# Refining a nanobody against DinB

The target was damage-inducible protein DinB from Candidatus Sumerlaeota.

Target sequence: MNDISPARFVLDFNTNALRTVRLVRTFTDADLDLRPGEGSMTTAEQFNHLCACHNFMRGVLEDESPTTELFHKSYDVSSVKAAIASLGGSIGQVQSAASRVTQGMWEEKISPFGLDWLMTRGQMAYLMIEHEVHHRGQLTVYARVAGHTPVNLYLPVDDTVLNI

Starting nanobody, numbered sequentially along its chain: EVQLQASGGGFVQPGGSLRLSCAASGATDNVFLSGWFRQAPGKEREFVSAIFWFNPGLHYYADSVKGRFTISRDNSKNTVYLQMNSLRAEDTATYYCAWLVELGSGELKSYWGQGTQVTVSS

Computed backbone of the complex, before any changes:
């Protein structure tokens, strides 16, 4: 992906992250304990996981050896309002980290997950957008199980979805 | 509960070829990466190759093996392969496969095979 850049990543991340927040807004506090299947996360756990994935993405953008410990950070997801505020914070951390990434840093090989695996910072960052889309797709099913009509995620989106 | 079985090692002359296999069993919810590492006696474990499951065109190789080794996967058999060509004495090592899996709980966990010995000698 030779024409992908840190600047393009910021646009792609923002669009995808704000679509995630749009979906989160369709839930109510009563939905937070919903676990659709054995071994799955609850709604609240999914919200925390999304924030933690942003924390890992920040690590990918800032560090040469981000570890899986970054996925273990806990966020306030005790209500839908709290989860949206936590997502706003974790999204902001990714935006700030990405603003400091030069093209040279983007192309550097890093060792993610605390393993000696070598991939470029940019490749790992884009994989984490794909991973967010995966969890957002799961959450559309959570919304249906909870009795909500799924929103059209692909309508234009901006940061007003973060307003609480 | 992912269990990995690495196989296909053996004794080979320089310039020869071997194909390693790593088969996974158990519940594999979301596999991020599968890869190969190696460790020679008295040396640190080193990265050899990795393949992403979400983007199958994305392959990585250590510089020391690039052009000689090829990683591939077979989704129908839940198996990852390492084709090793033009083998050299410095490729002698125990080869380990590793899978990075996101469990249904959201936990990101590494699983390791027991290793298979590759010996390259005249």
């Amino acid at each position: 992906m030779n024409d992908i850049s840190p600047a393009r990543f910021v646009l792609d991340f923002n669009t995808n992250a704000l679509r995630t927040v749009r979906l989160v807004r369709t839930f109510t506090d009563a939905d937070l304990d919903l676990r659709p299947g054995e071994g799955s996360m609850t709604t609240a756990e999914q919200f925390n996981h999304l924030c933690a994935c942003h924390n890992f993405m920040r690590g990918v953008l800032e560090d040469e050896s981000p570890t899986t410990e970054l996925f273990h950070k806990s966020y306030d997801v005790s209500s839908v309002k709290a989860a949206i505020a936590s997502l706003g914070g974790s999204i902001g951390q990714v935006q700030s980290a990405a603003s400091r990434v030069t093209q040279g840093m983007w192309e550097e090989k890093i060792s993610p997950f605390g393993l000696d695996w070598l991939m470029t910072r940019g490749q790992m960052a884009y994989l984490m957008i794909e991973h967010e889309v995966h969890h957002r797709g799961q959450l559309t099913v959570y919304a249906r199980v909870a009795g909500h009509t799924p929103v059209n995620l692909y309508l234009p989106v901006d940061d007003t979805v973060l307003n609480i | 509960e992912v269990q990995l079985q690495a196989s296909g090692g053996g004794f080979v002359q320089p310039g020869g070829s071997l194909r390693l296999s790593c088969a996974a069993s158990g519940a594999t919810d979301n596999v991020f990466l599968s890869g190969w590492f190696r460790q020679a006696p008295g040396k640190e474990r080193e990265f050899v190759s990795a393949i992403f499951w979400f983007n199958p065109g994305l392959h990585y190789y250590a510089d020391s093996v690039k052009g000689r080794f090829t990683i591939s996967r077979d989704n129908s058999k839940n198996t990852v392969y390492l084709q090793m060509n033009s083998l050299r004495a410095e490729d002698t090592a125990t080869y380990y496969c590793a899978w990075l899996v996101e469990l249904g709980s959201g936990e990101l966990k590494s699983y390791w095979g027991q290793g298979t010995q590759v010996t390259v000698s005249s």

All structures and outcomes described here were predicted by computation, and none was verified by measurement.

## Round 1

The nanobody received tryptophan in place of Phe54 (CDR2) and glycine in place of Ala98 (CDR3). By the model's reckoning, it bound about as well as the starting design, which remained the incumbent. The start had no reliable pose for comparison. Trp54 lay against target Glu130 and His131, while Gly98 made no consistent contact.

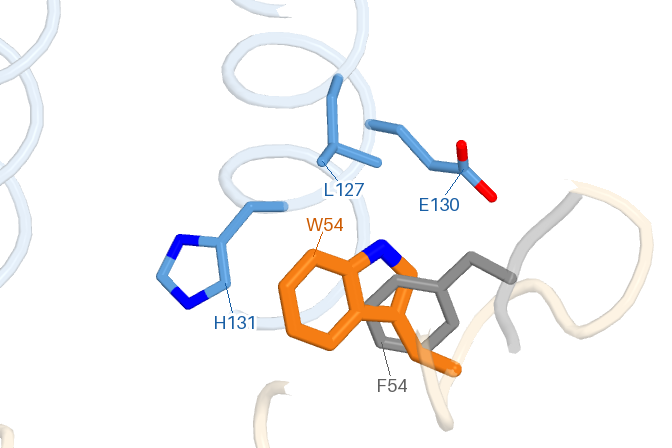
Tryptophan in place of Phe54, with the old side chain gray, the new one orange, and target Leu127, Glu130 and His131 blue. Throughout, dashed lines are the polar contacts of just the one model drawn; the text counts only contacts that most of the models share.

## Round 2

Serine went in place of Asn55 (CDR2) and isoleucine in place of Leu100 (CDR3). The pair was a winner for predicted binding and was carried forward. A defined pose emerged, with Ser55 hydrogen-bonding to target Glu130 and Ile100 resting on target Phe113 and Leu115. A hydroxyl suits a carboxylate, and a branched hydrocarbon suits a nonpolar patch, so either swap could have helped.

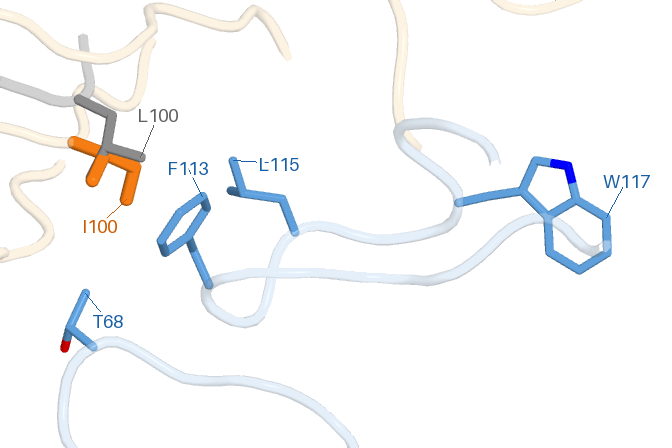
Isoleucine in place of Leu100, with target Thr68, Phe113, Leu115 and Trp117.

## Round 3

CDR1 took leucine in place of Phe32 and glycine in place of Leu33. Predicted affinity was lower than the incumbent's. Phe32 had contacted target Phe113, Met124, Leu127 and His131, while Leu33 had met target Phe113 and Leu115. The variant had no dependable pose, plausibly because so much nonpolar surface was removed.

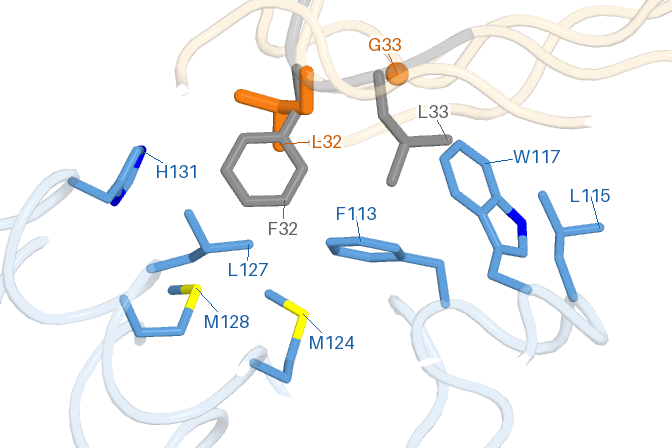
Leucine in place of Phe32 and glycine in place of Leu33, with target Phe113, Leu115, Met124, Leu127 and His131.

## Round 4

With leucine in place of Asn30 (CDR1) and glycine in place of Ala50 (CDR2), the nanobody was expected to bind about equally well, so the incumbent stayed. Leu30 packed against target His134, which Asn30 had only grazed, while Gly50 lost a faint contact with target Leu118. Binder Gly104 gained a backbone hydrogen bond to target Met41, perhaps offsetting the loss of binder Ser55's bond to target Glu130.

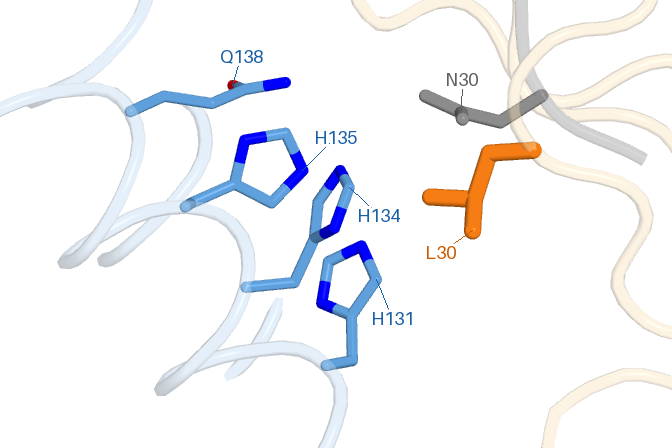
Leucine in place of Asn30, with target His131, His134, His135 and Gln138.

## Round 5

The swaps were leucine in place of Phe54 (CDR2) and tyrosine in place of Gly104 (CDR3). The computed verdict was reduced binding. Phe54 had covered target Leu127 and Glu130, whereas the smaller leucine merely brushed Glu130. Tyr104 added no firm contact, and binder Gly106 lost its hydrogen bond to target His49. New packing around target Trp117 apparently could not compensate.

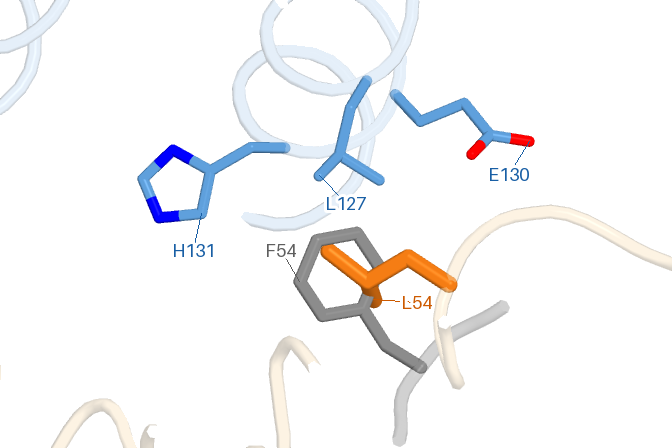
Leucine in place of Phe54, with target Leu127, Glu130 and His131.

## Round 6

CDR3 received histidine in place of Glu102 and lysine in place of Glu107. The model judged this a stronger binder, and it became the incumbent. Glu102 had hydrogen-bonded to target His49, His131 and His135; His102 bonded only to His49 and also packed against it. Lys107 kept the contact with target His72. Binder Phe52 meanwhile traded target Met119 for Phe113 and Trp117, and this aromatic packing may have outweighed the lost bonds.

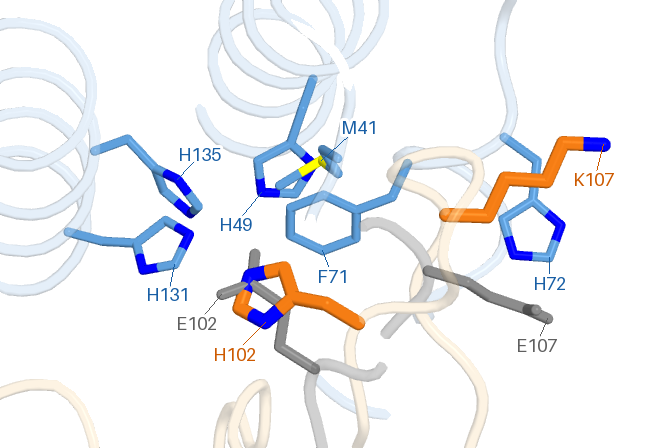
Histidine in place of Glu102 and lysine in place of Glu107, with target His49, His72, His131 and His135.

## Round 7

CDR2 took asparagine in place of Phe54 and valine in place of Leu58. The pair lost to the incumbent on predicted binding. Phe54 had spanned target Leu127, Glu130, His131 and His134, but the small, polar asparagine reached only His134. The shorter Val58 lost target Leu127, so both swaps thinned the packing on this helix.

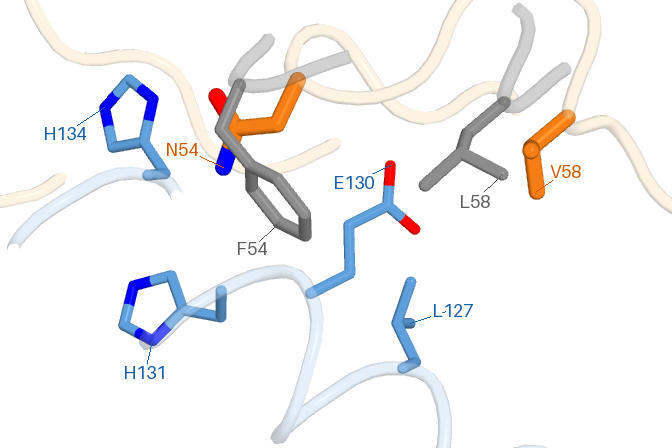
Asparagine in place of Phe54 and valine in place of Leu58, with target Leu127, Glu130, His131 and His134.

## Round 8

Isoleucine went in place of Val101 and glutamate in place of His102, both in CDR3. Modelled affinity fell below the incumbent's. Neither side chain at 101 held a target contact. Glu102 again hydrogen-bonded to target His49, His131 and His135, but binder Phe52 lost target Phe113 and Trp117. The extra bonds seemingly did not repay the lost packing.

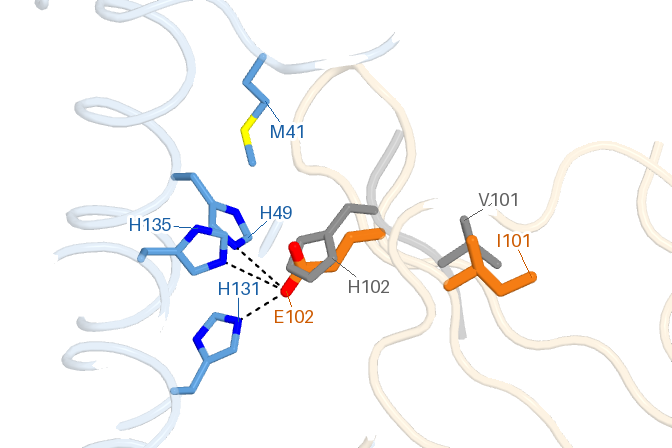
Isoleucine in place of Val101 and glutamate in place of His102, with target His49, His131 and His135.

## Round 9

Given leucine in place of Phe52 and valine in place of Leu58, both in CDR2, the nanobody was expected to bind worse than the incumbent. Phe52 had bridged target Phe113, Trp117 and Leu127. Leu52 retained only Leu127, which Val58 no longer reached. Leucine is hydrophobic too, but probably lacked the breadth to engage both target rings.

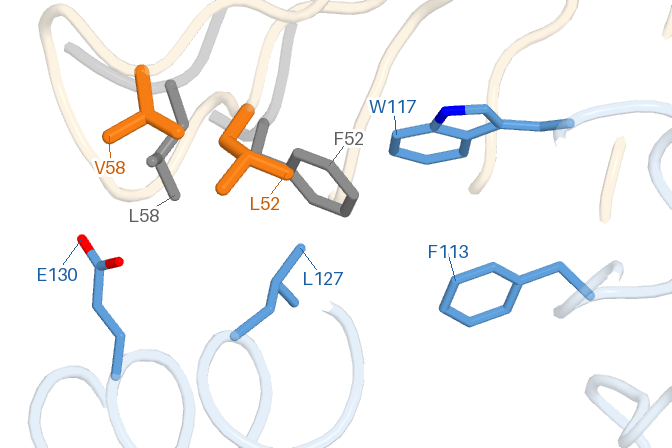
Leucine in place of Phe52 and valine in place of Leu58, with target Phe113, Trp117 and Leu127.

## Round 10

CDR3 took glutamate in place of His102 and arginine in place of Lys107. The predicted verdict was weaker binding. Glu102 regained its bonds to target His131 and His135, and Arg107 preserved both the positive charge and the contact with target His72. However, binder Phe47 and Phe52 lost target Trp117, and Phe52 also lost target Phe113, again suggesting that aromatic packing mattered.

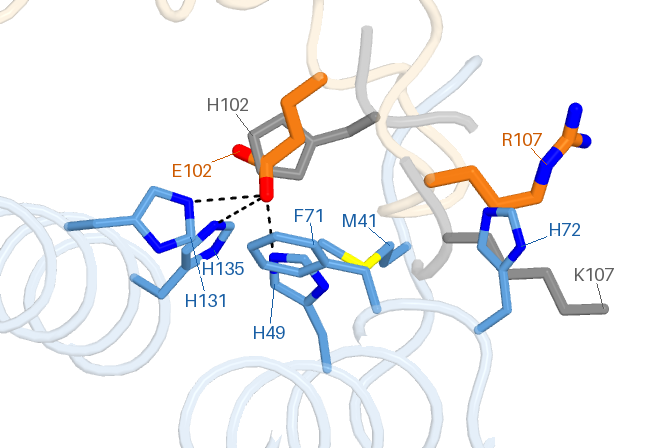
Glutamate in place of His102 and arginine in place of Lys107, with target His49, His72, His131 and His135.

## Round 11

The CDR3 swaps were phenylalanine in place of Gly106 and serine in place of Lys107. By the model's reckoning, this was a weaker binder than the incumbent. Phe106 met target Asn48, but the glycine's backbone hydrogen bond to target His49 disappeared. Ser107 still touched target His72. Glycine's flexibility may have let the loop present its backbone to the target.

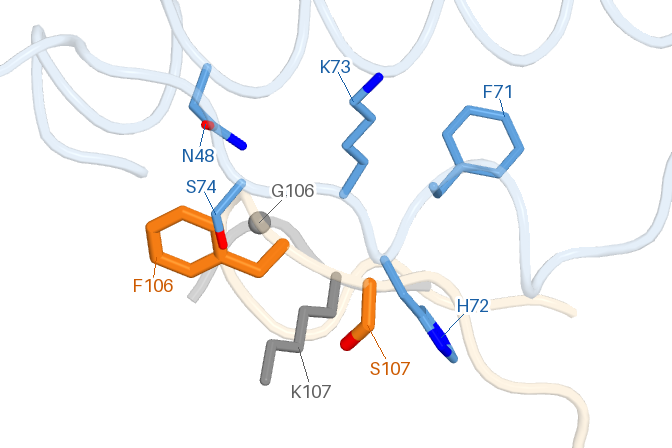
Phenylalanine in place of Gly106 and serine in place of Lys107, with the old binder overlaid on the new pose beside target Asn48, Phe71 and His72.

## Round 12

Asparagine went in place of Phe32 (CDR1) and valine in place of Ser105 (CDR3). The pair was a heavy loser for predicted binding, and no reliable pose remained. Phe32 had packed against target Phe113 and His131, whereas Ser105 had only skimmed target Glu45. Losing the ring was the likelier cause, although neither swap was tested alone.

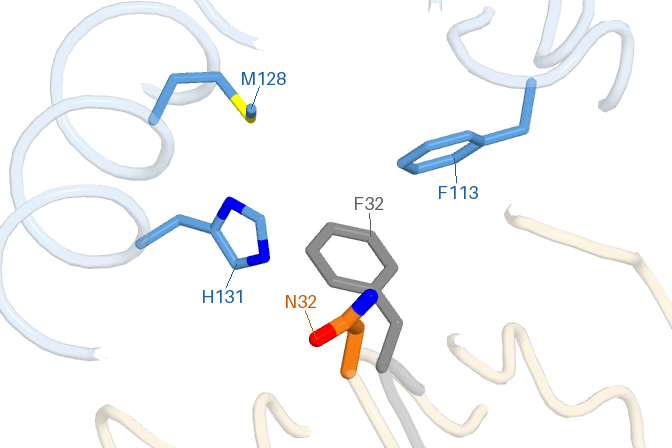
Asparagine in place of Phe32, with target Phe113, Met128 and His131.

## Round 13

The nanobody received serine in place of Phe32 (CDR1) and lysine in place of Ser55 (CDR2). Its computed affinity was lower than the incumbent's. Ser32 lost target Phe113 and scarcely reached target His131. Lys55 replaced the hydrogen bond to target Glu130 with a salt bridge, but complementary charges apparently could not make up for the missing ring.

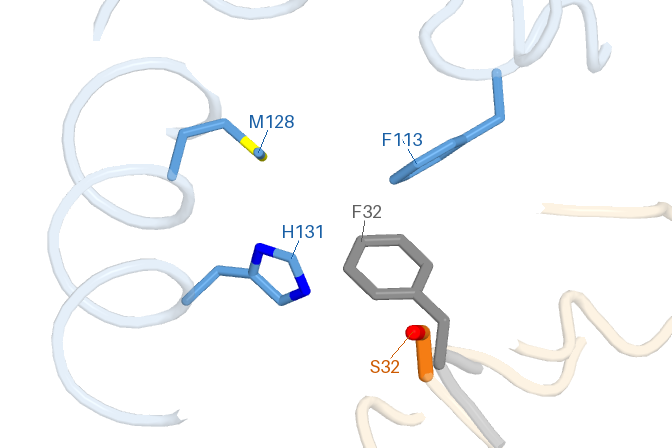
Serine in place of Phe32, with target Phe113, Met128 and His131.

## Round 14

With glutamate in place of His102 and leucine in place of Ser110, both in CDR3, the nanobody was expected to bind better, and it became the incumbent. Ser110 had only brushed target Thr68, whereas Leu110 found a nonpolar partner in target Leu115. Glu102 hydrogen-bonded to target His131 and His135 instead of His49. Unlike in rounds 8 and 10, binder Phe52 kept its aromatic partners, and it also gained target Met124. Glutamate's value thus seemed to depend on the accompanying swap.

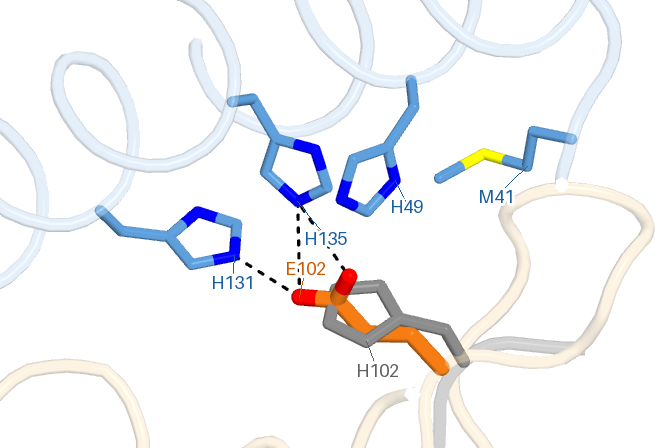
Glutamate in place of His102, with target Met41, His49, His131 and His135.

## Round 15

Threonine went in place of Ser34 (CDR1) and glycine in place of Leu103 (CDR3). The model's verdict was improved binding, and both swaps were kept. Position 34 made no lasting contact before or after. Leu103 had grazed target Met41, and Gly103 grazed target Gly39 and Met41. These contacts did not explain the gain.

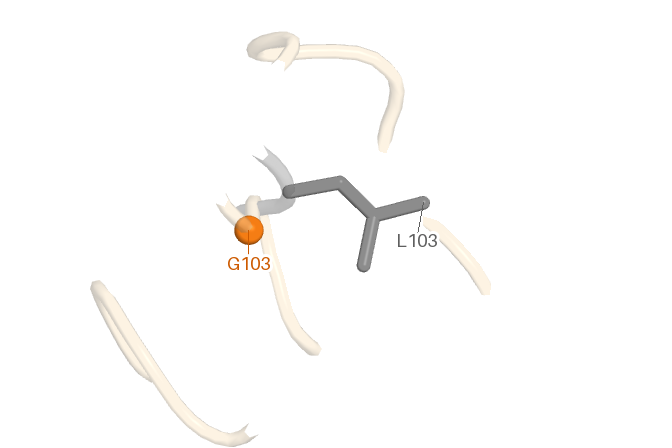
Glycine in place of Leu103, with no target residue near enough to be drawn.

## Round 16

Serine went in place of both Leu58 (CDR2) and Gly104 (CDR3). The pair was neutral for predicted binding, and the incumbent stayed. Before and after, position 58 only skimmed target Leu127, and position 104 lightly touched target Arg35, Gly39, Ser40, Met41 and Glu45. Such marginal contacts probably left little to lose.

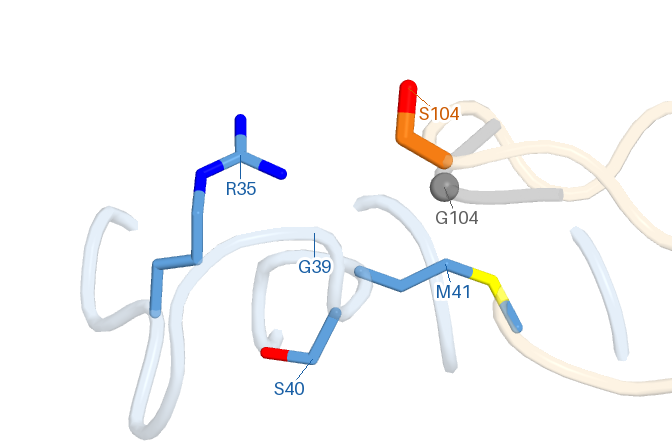
Serine in place of Gly104, with target Arg35, Gly39, Ser40 and Met41.

## What the target wanted from a binder

The best design came from round 15 and was predicted to bind far better than the start, with a confidently modelled interface. It carried Thr34, Ser55, Ile100, Gly103, Lys107 and Leu110, with position 102 back at glutamate.

Final sequence: EVQLQASGGGFVQPGGSLRLSCAASGATDNVFLTGWFRQAPGKEREFVSAIFWFSPGLHYYADSVKGRFTISRDNSKNTVYLQMNSLRAEDTATYYCAWIVEGGSGKLKLYWGQGTQVTVSS

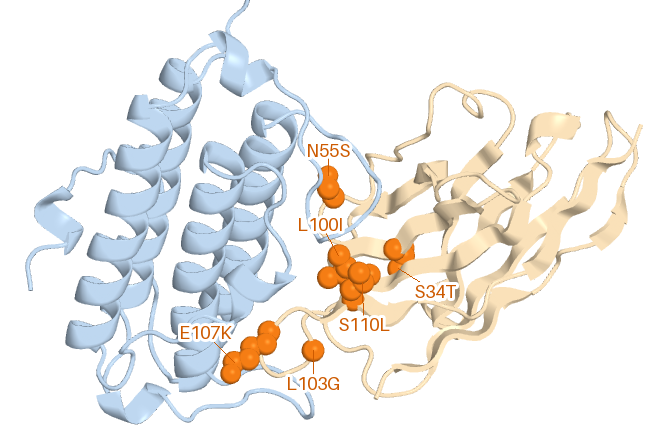
The final complex, with the target pale blue, the binder pale orange and side chains that differ from the start as orange spheres.

The predictions favored aromatic rings at binder positions 32, 52 and 54, together covering target Phe113, Trp117 and the helical face from Met124 to His134. Hydrophobic binder residues Leu33, Ile100 and Leu110 joined framework Phe37, Phe47, Tyr60 and Trp112 around the target loop bearing Phe113, Leu115 and Trp117.

The favored polar contacts paired binder Ser55 with target Glu130, binder Arg45 with target Asp116, and the backbone of binder Gly106 with target His49. Binder Lys107 lay against target His72, while position 102 could meet target histidines with either histidine or glutamate.

The predictions disfavored variants that replaced any of the three rings with smaller side chains, put bulk at 106, or gained polar bonds while losing aromatic packing. Because swaps came in pairs, these preferences for single positions remained inferences.